The target was an ArnR1-like winged helix-turn-helix domain-containing protein from a Thermoprotei archaeon: MRRGRRSKLEIYASILEAIKRERKCRVTRILLYANLSYDRLIKYLTDLEKAGLIEKEKHNRGVYYRVTAKGDEFLKEYQRIVKFIESFGLRL

The starting design was an 87-residue minibinder: MSRAARVIAAAMRRLRSRPGKPSASEIREALKFLIAYLRRLERRKRRRGGGGDAAADILLLKLLIEVLEEKLERVEREEEREREREQ

In silico complex, binder last:
Amino acid sequence: MRRGRRSKLEIYASILEAIKRERKCRVTRILLYANLSYDRLIKYLTDLEKAGLIEKEKHNRGVYYRVTAKGDEFLKEYQRIVKFIESFGLRL
Amino acid sequence: MSRAARVIAAAMRRLRSRPGKPSASEIREALKFLIAYLRRLERRKRRRGGGGDAAADILLLKLLIEVLEEKLERVEREEEREREREQ
């Protein structure tokens, strides 16, 4: 196990959770919760958008993110996976 | 529940079929099953020209496979150390 490093699965889930927490979620808000560099966060957001888990909403005041129905399903499956892995005495 | 979710649940249930921590062999079998399904989804996605419903399932499977591969490496090292102690 590598010390202090989150899996990519954990990182994607944390970004989705951060977006769901906020009504008007901009990149700067996600950055506060995600503990990532800006460049890494943009790459993860692009991956999530390509997978259909988040969407951009363009407004005159900027771009906001929201979690799609597929993104909600992803988070539910993530929680099931975490529970199964932890029940074995392993850590995600 | 999506088909990918059912496939993942089936793989994870195999890991819970015995009490205690799963063996390296059990993790390898779950991985074989998930990788085969991932390859099937990737072929289907390429034929349909990208995105759509399969993209989310493919991402989740790839991430789960990465997690299980990492845990397999740890379990394999533990089992190897046990064999060395028997000498």

The site was a largely helical, nonpolar surface formed by target Leu9, Tyr12, Phe74, Ile81, Phe84, Ile85 and Phe88, bordered by charged residues including Lys50, Lys70, Glu73 and Glu77. The binder lay against it with its first and third helices. All structures and binding effects described here were estimated by computation and would need checking by experiment. Each mutant was made from, and compared with, the best binder so far, called the incumbent.

The first mutant combined P22F, L59M and L63M. Binder Pro22, in a loop, rested on target Phe88, while both third-helix leucines met target Tyr12 and Phe74. It ranked far worse than the start. No reliable pose emerged, so the cause was uncertain, although flexible methionines may have fitted the aromatic patch less well.

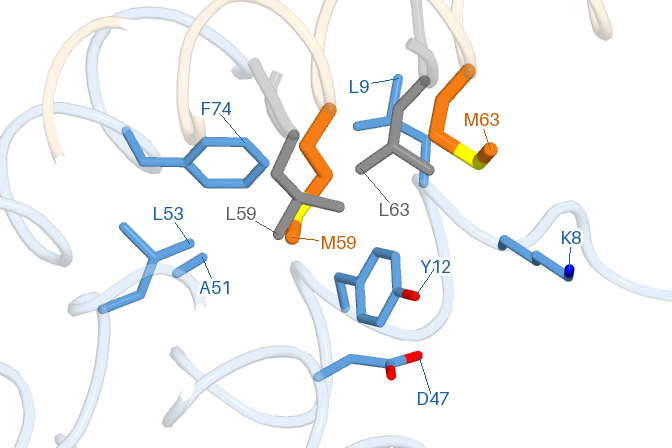
L63M and L59M near target Tyr12 and Phe74, with old side chains gray, new ones orange and target residues blue. Each close-up shows one of several predicted models, with close polar atoms joined by dashes; the description keeps to bonds found in a majority of the models.

G52S and L64F both lay in the third helix, where the Gly52 backbone hydrogen-bonded to target Lys70 and Leu64 touched target Ile81. The pair was predicted to be strongly advantageous, and this mutant became the incumbent. Binder Ser52 only grazed the target, while Phe64 kept the Ile81 contact. The larger ring may have filled the nonpolar interface better, and serine may have steadied the helix, but their contributions could not be separated.

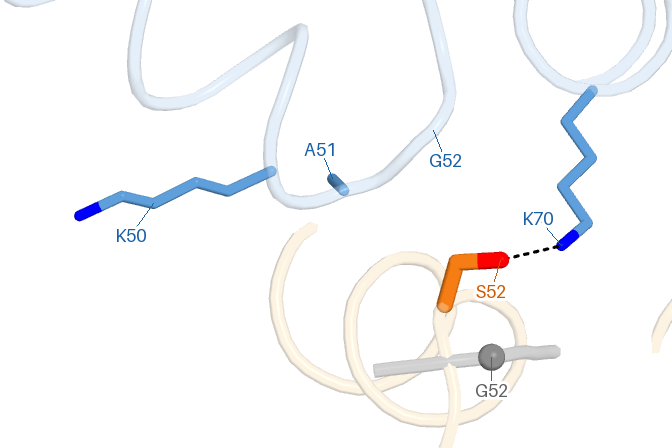
G52S beside target Ala51, Gly52 and Lys70.

S52A and A56I altered two third-helix residues that brushed target Ala51. This mutant ranked far worse and could not be placed with confidence. Losing the serine hydroxyl or crowding in a branched isoleucine might have been responsible.

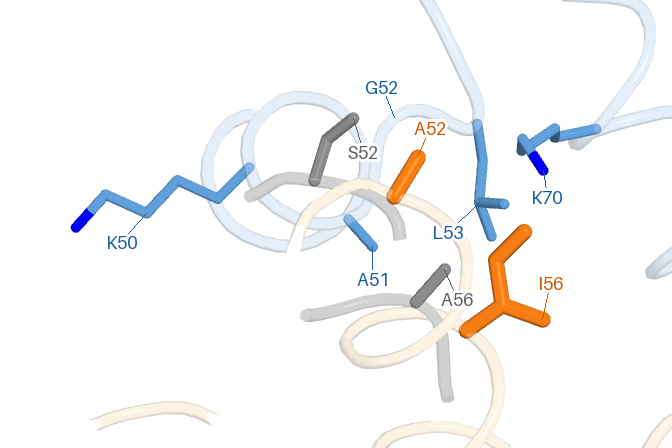
A56I and S52A near target Ala51, Leu53 and Lys70.

P22D and A56L replaced the proline against target Phe88 and the alanine near target Ala51 and Leu53. The changes were predicted to be severely damaging, and no dependable complex was obtained. A charged aspartate was plausibly a poor neighbor for an aromatic ring.

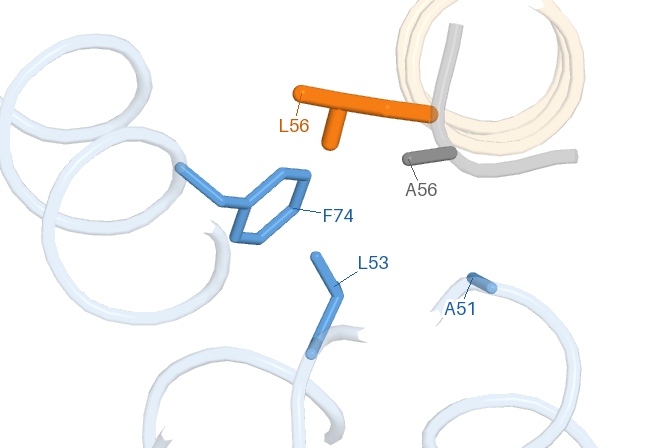
A56L with target Ala51, Leu53 and Phe74.

A56L appeared again with P22L, at the proline on target Phe88, and R74Q, at a third-helix arginine that skimmed target Leu90. The result ranked worse. Binder Leu56 reached target Glu73 and Phe74, Leu22 met target Leu90, and Gln74 had no stable partner. The pose shifted, suggesting that the added bulk was accommodated at the expense of existing packing.

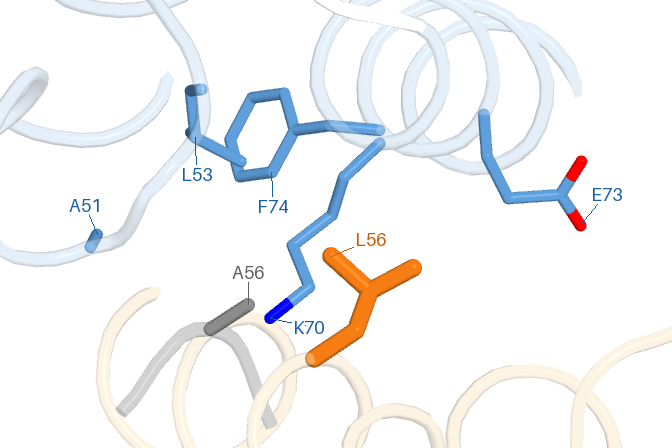
A56L among target Leu53, Glu73 and Phe74.

L15M, L59I and L60I changed three binder leucines: Leu15 in the first helix, on target Phe84; Leu59, on target Tyr12; and Leu60, on target Phe74 and Glu77. Together they ranked far worse, leaving no trustworthy pose. Isoleucine branches closer to the backbone than leucine, so shape may have mattered as much as hydrophobicity.

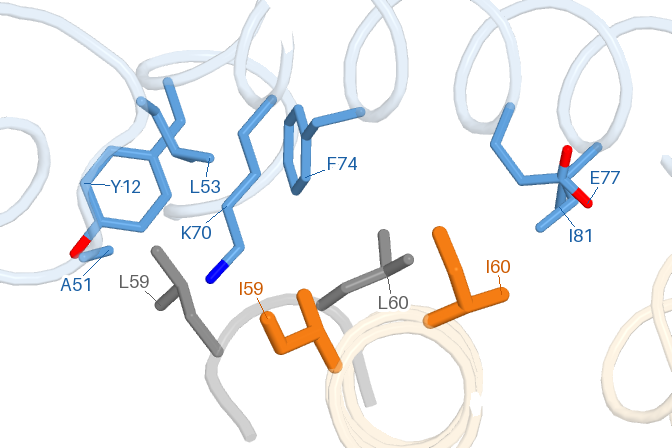
L60I and L59I facing target Tyr12, Phe74 and Glu77.

L15F and A56R enlarged the leucine on target Phe84 and the alanine near target Ala51. Heavy damage was predicted. Binder Phe15 moved to target Phe88 and Arg56 formed a salt bridge with target Glu73, but binder Leu60 lost target Glu77 and Leu63 lost target Phe74. The new contacts apparently did not repay the disturbance at the center.

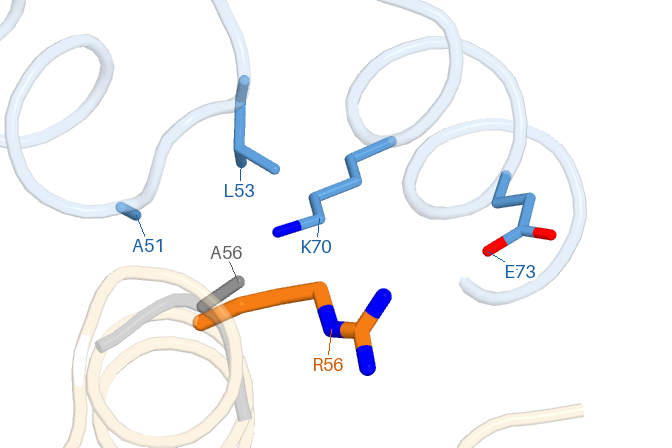
A56R near target Leu53 and Glu73.

A5V, A9R and A55D replaced three binder alanines. In the first helix, Ala5 touched target Glu77 and Ala9 had no regular partner; in the third, Ala55 touched target Ala51. This mutant ranked better and became the incumbent. Val5 kept its contact, Arg9 formed a salt bridge with target Glu77 despite lying against the like-charged Arg80, and Asp55 met target Lys50 as well as Ala51. Binder Met1 also settled on target Glu73 and Phe74. Complementary charges at the rim probably helped, though no change was tested alone.

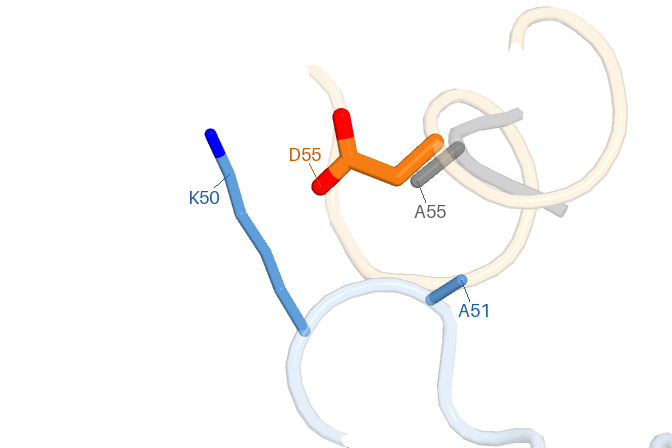
A55D beside target Lys50 and Ala51.

E66Y, V67G and R74H lay along the third helix. Glu66 hydrogen-bonded to the backbone of target Lys8, Val67 nestled among target Leu9, Ile85 and Leu92, and Arg74 touched target Leu90. The combination was predicted to be highly damaging. Binder Tyr66 and Gly67 made only glancing contacts, and His74 made no lasting one. Glycine probably left a cavity and weakened the helix, compounding the lost hydrogen bond.

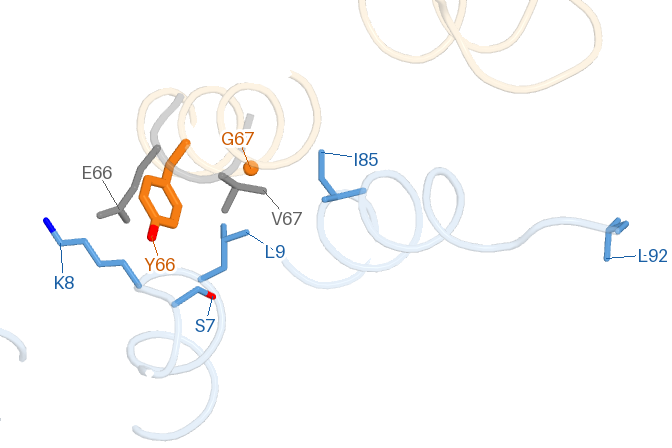
V67G and E66Y near target Lys8, Leu9, Ile85 and Leu92.

In the first helix, V5K replaced the valine on target Glu77, and M12Q the methionine spanning target Arg80, Ile81 and Phe84. These were predicted to be tolerated, ranking about level, and the incumbent stayed. Binder Lys5 gained a salt bridge to target Glu73, whereas Gln12 kept only target Phe84. The effects may have cancelled, or both may have been small.

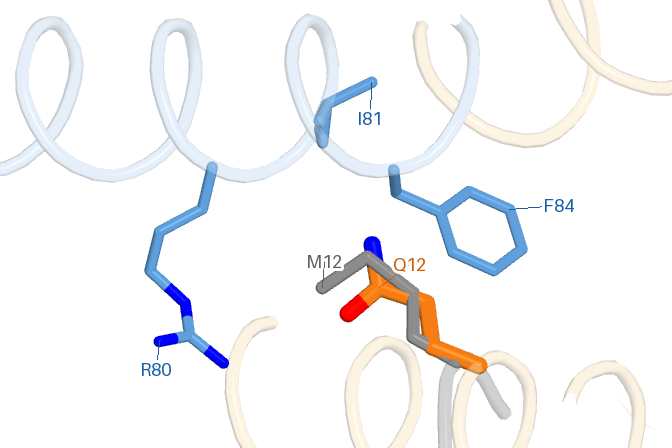
M12Q with target Arg80, Ile81 and Phe84.

L15H, F64Y and E70K changed residues that lay on target Phe84, on Ile81 and marginally against Ser7, respectively. The mutant ranked far worse, with its placement unresolved. Burying polar histidine and tyrosine groups against a nonpolar surface was one possible cost.

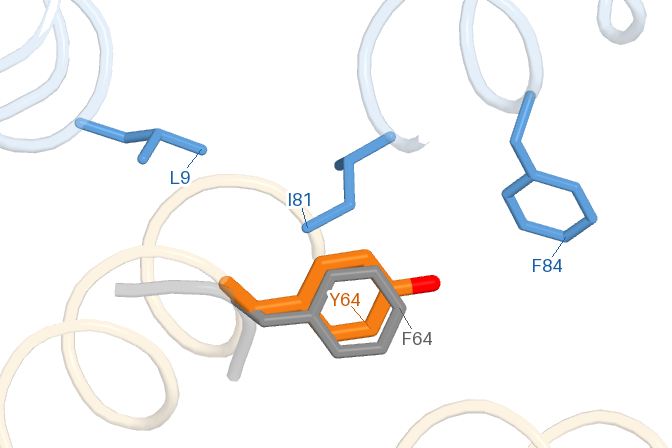
F64Y near target Leu9, Ile81 and Phe84.

R16N shortened a first-helix arginine lying on target Phe84, while D55E lengthened the aspartate beside target Lys50 and Ala51. The pair ranked worse. Binder Glu55 made a salt bridge with target Lys50, but Asn16 scarcely reached target Ser87 and Phe88. Losing the long arginine's cover over an aromatic ring may have outweighed the added ion pair.

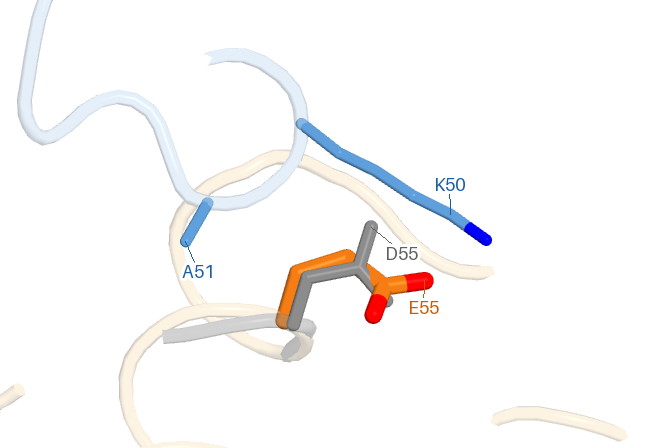
D55E beside target Lys50 and Ala51.

R9Q, K21F and F64I replaced the arginine paired with target Glu77, a loop lysine on target Phe88 and the ring on target Ile81. They were predicted to be very damaging. Binder Gln9 lost the salt bridge, Phe21 lay on target Gly89, and Ile64 still met Ile81, while binder Met1 left its partners. Both the missing charge and the smaller core residue could have contributed.

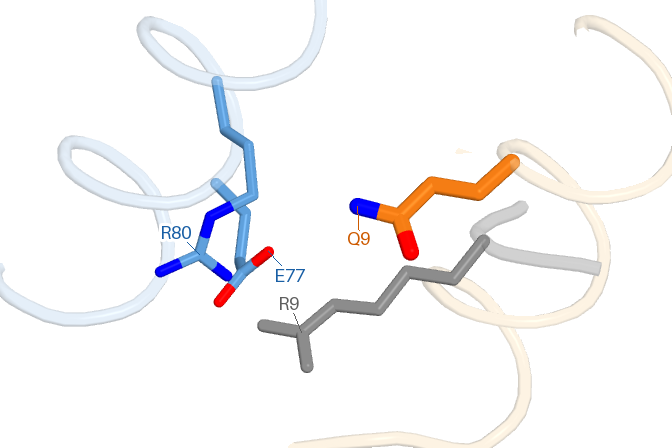
R9Q near target Glu77 and Arg80.

D53Y, L59E and R74Y changed the third-helix aspartate paired with target Lys70, the leucine on target Tyr12 and the arginine on target Leu90. This mutant ranked far worse and gave no convincing pose. Removing a salt bridge while placing a charge in the nonpolar patch was a likely, though unconfirmed, explanation.

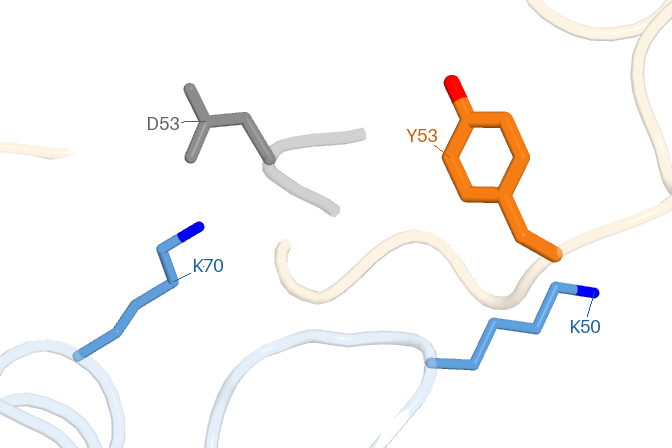
D53Y, laid onto the incumbent's pose, near target Lys50 and Lys70.

M12Q returned with R74I, replacing the methionine across target Arg80, Ile81 and Phe84 and the arginine on target Leu90. The pair was predicted to be advantageous and was carried forward. Binder Gln12 again kept only target Phe84, and Ile74 just grazed target Leu90, so the contacts did not explain the gain. The level result for M12Q with V5K pointed toward R74I without isolating it.

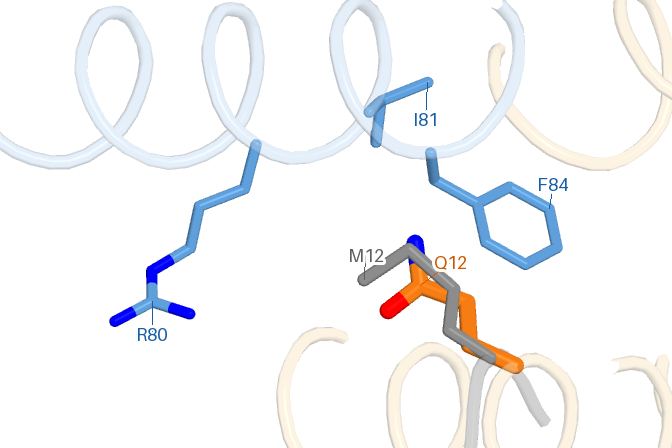
M12Q facing target Arg80, Ile81 and Phe84.

A56W, E66Q and K71L altered the third helix. Ala56 touched target Ala51, while Glu66 and Lys71 hydrogen-bonded to the target backbone at Lys8 and Arg91, respectively. The mutant ranked far worse. Binder Trp56 made broad contact with target Leu53, Lys70, Glu73 and Phe74, but both of the original hydrogen bonds vanished, and Leu71 turned to target Phe88. Those losses, with the displacement of binder Met1, probably exceeded anything the tryptophan added.

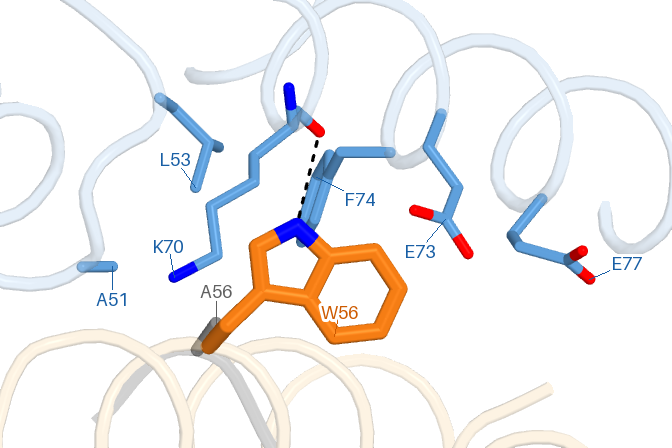
A56W among target Leu53, Lys70, Glu73 and Phe74.

F64R and K71Y replaced the ring on target Ile81 and Phe84 and the lysine that ran across target Ile85 and Leu90 to Arg91. Severe damage was predicted, and no pose was credible. Arginine may have buried a charge, while tyrosine was unlikely to reproduce lysine's flexible reach.

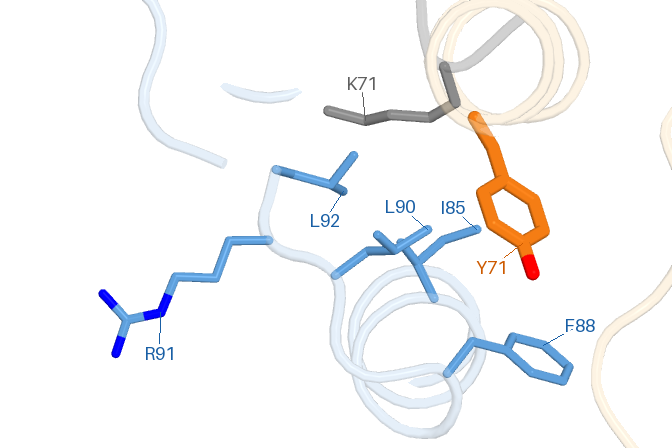
K71Y near target Ile85, Leu90 and Arg91.

The best design carried A5V, A9R, M12Q, G52S, A55D, L64F and R74I, had a confidently predicted interface, and ranked far better than the start: MSRAVRVIRAAQRRLRSRPGKPSASEIREALKFLIAYLRRLERRKRRRGGGSDADADILLLKLFIEVLEEKLEIVEREEEREREREQ

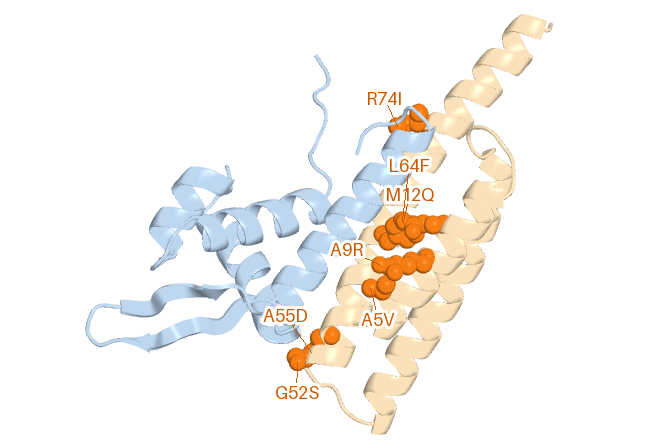
The final complex, with the target pale blue, the binder pale orange and side chains that differ from the start as orange spheres.

Overall, the predictions favored a nonpolar stripe on the binder's third helix: leucines at 59, 60 and 63 over target Tyr12 and Phe74, phenylalanine at 64 on target Ile81 and Phe84, and valine at 67 among target Leu9, Ile85 and Leu92. Binder Leu15, Arg16, Lys21 and Pro22 covered the target's Phe84 and Phe88 rings. Around this core, the favored design matched charges, setting binder Arg9, Asp53 and Asp55 against target Glu77, Lys70 and Lys50, respectively, while binder Glu66 and Lys71 held the target backbone.

The predictions disfavored mutants that put polar groups in the stripe, reshaped its leucines, removed the rim's polar anchors or enlarged binder Ala56. Because changes always came in groups, these preferences remained inferences about individual positions. An added salt bridge or broader contact repeatedly failed to improve the ranking when established contacts were lost alongside it.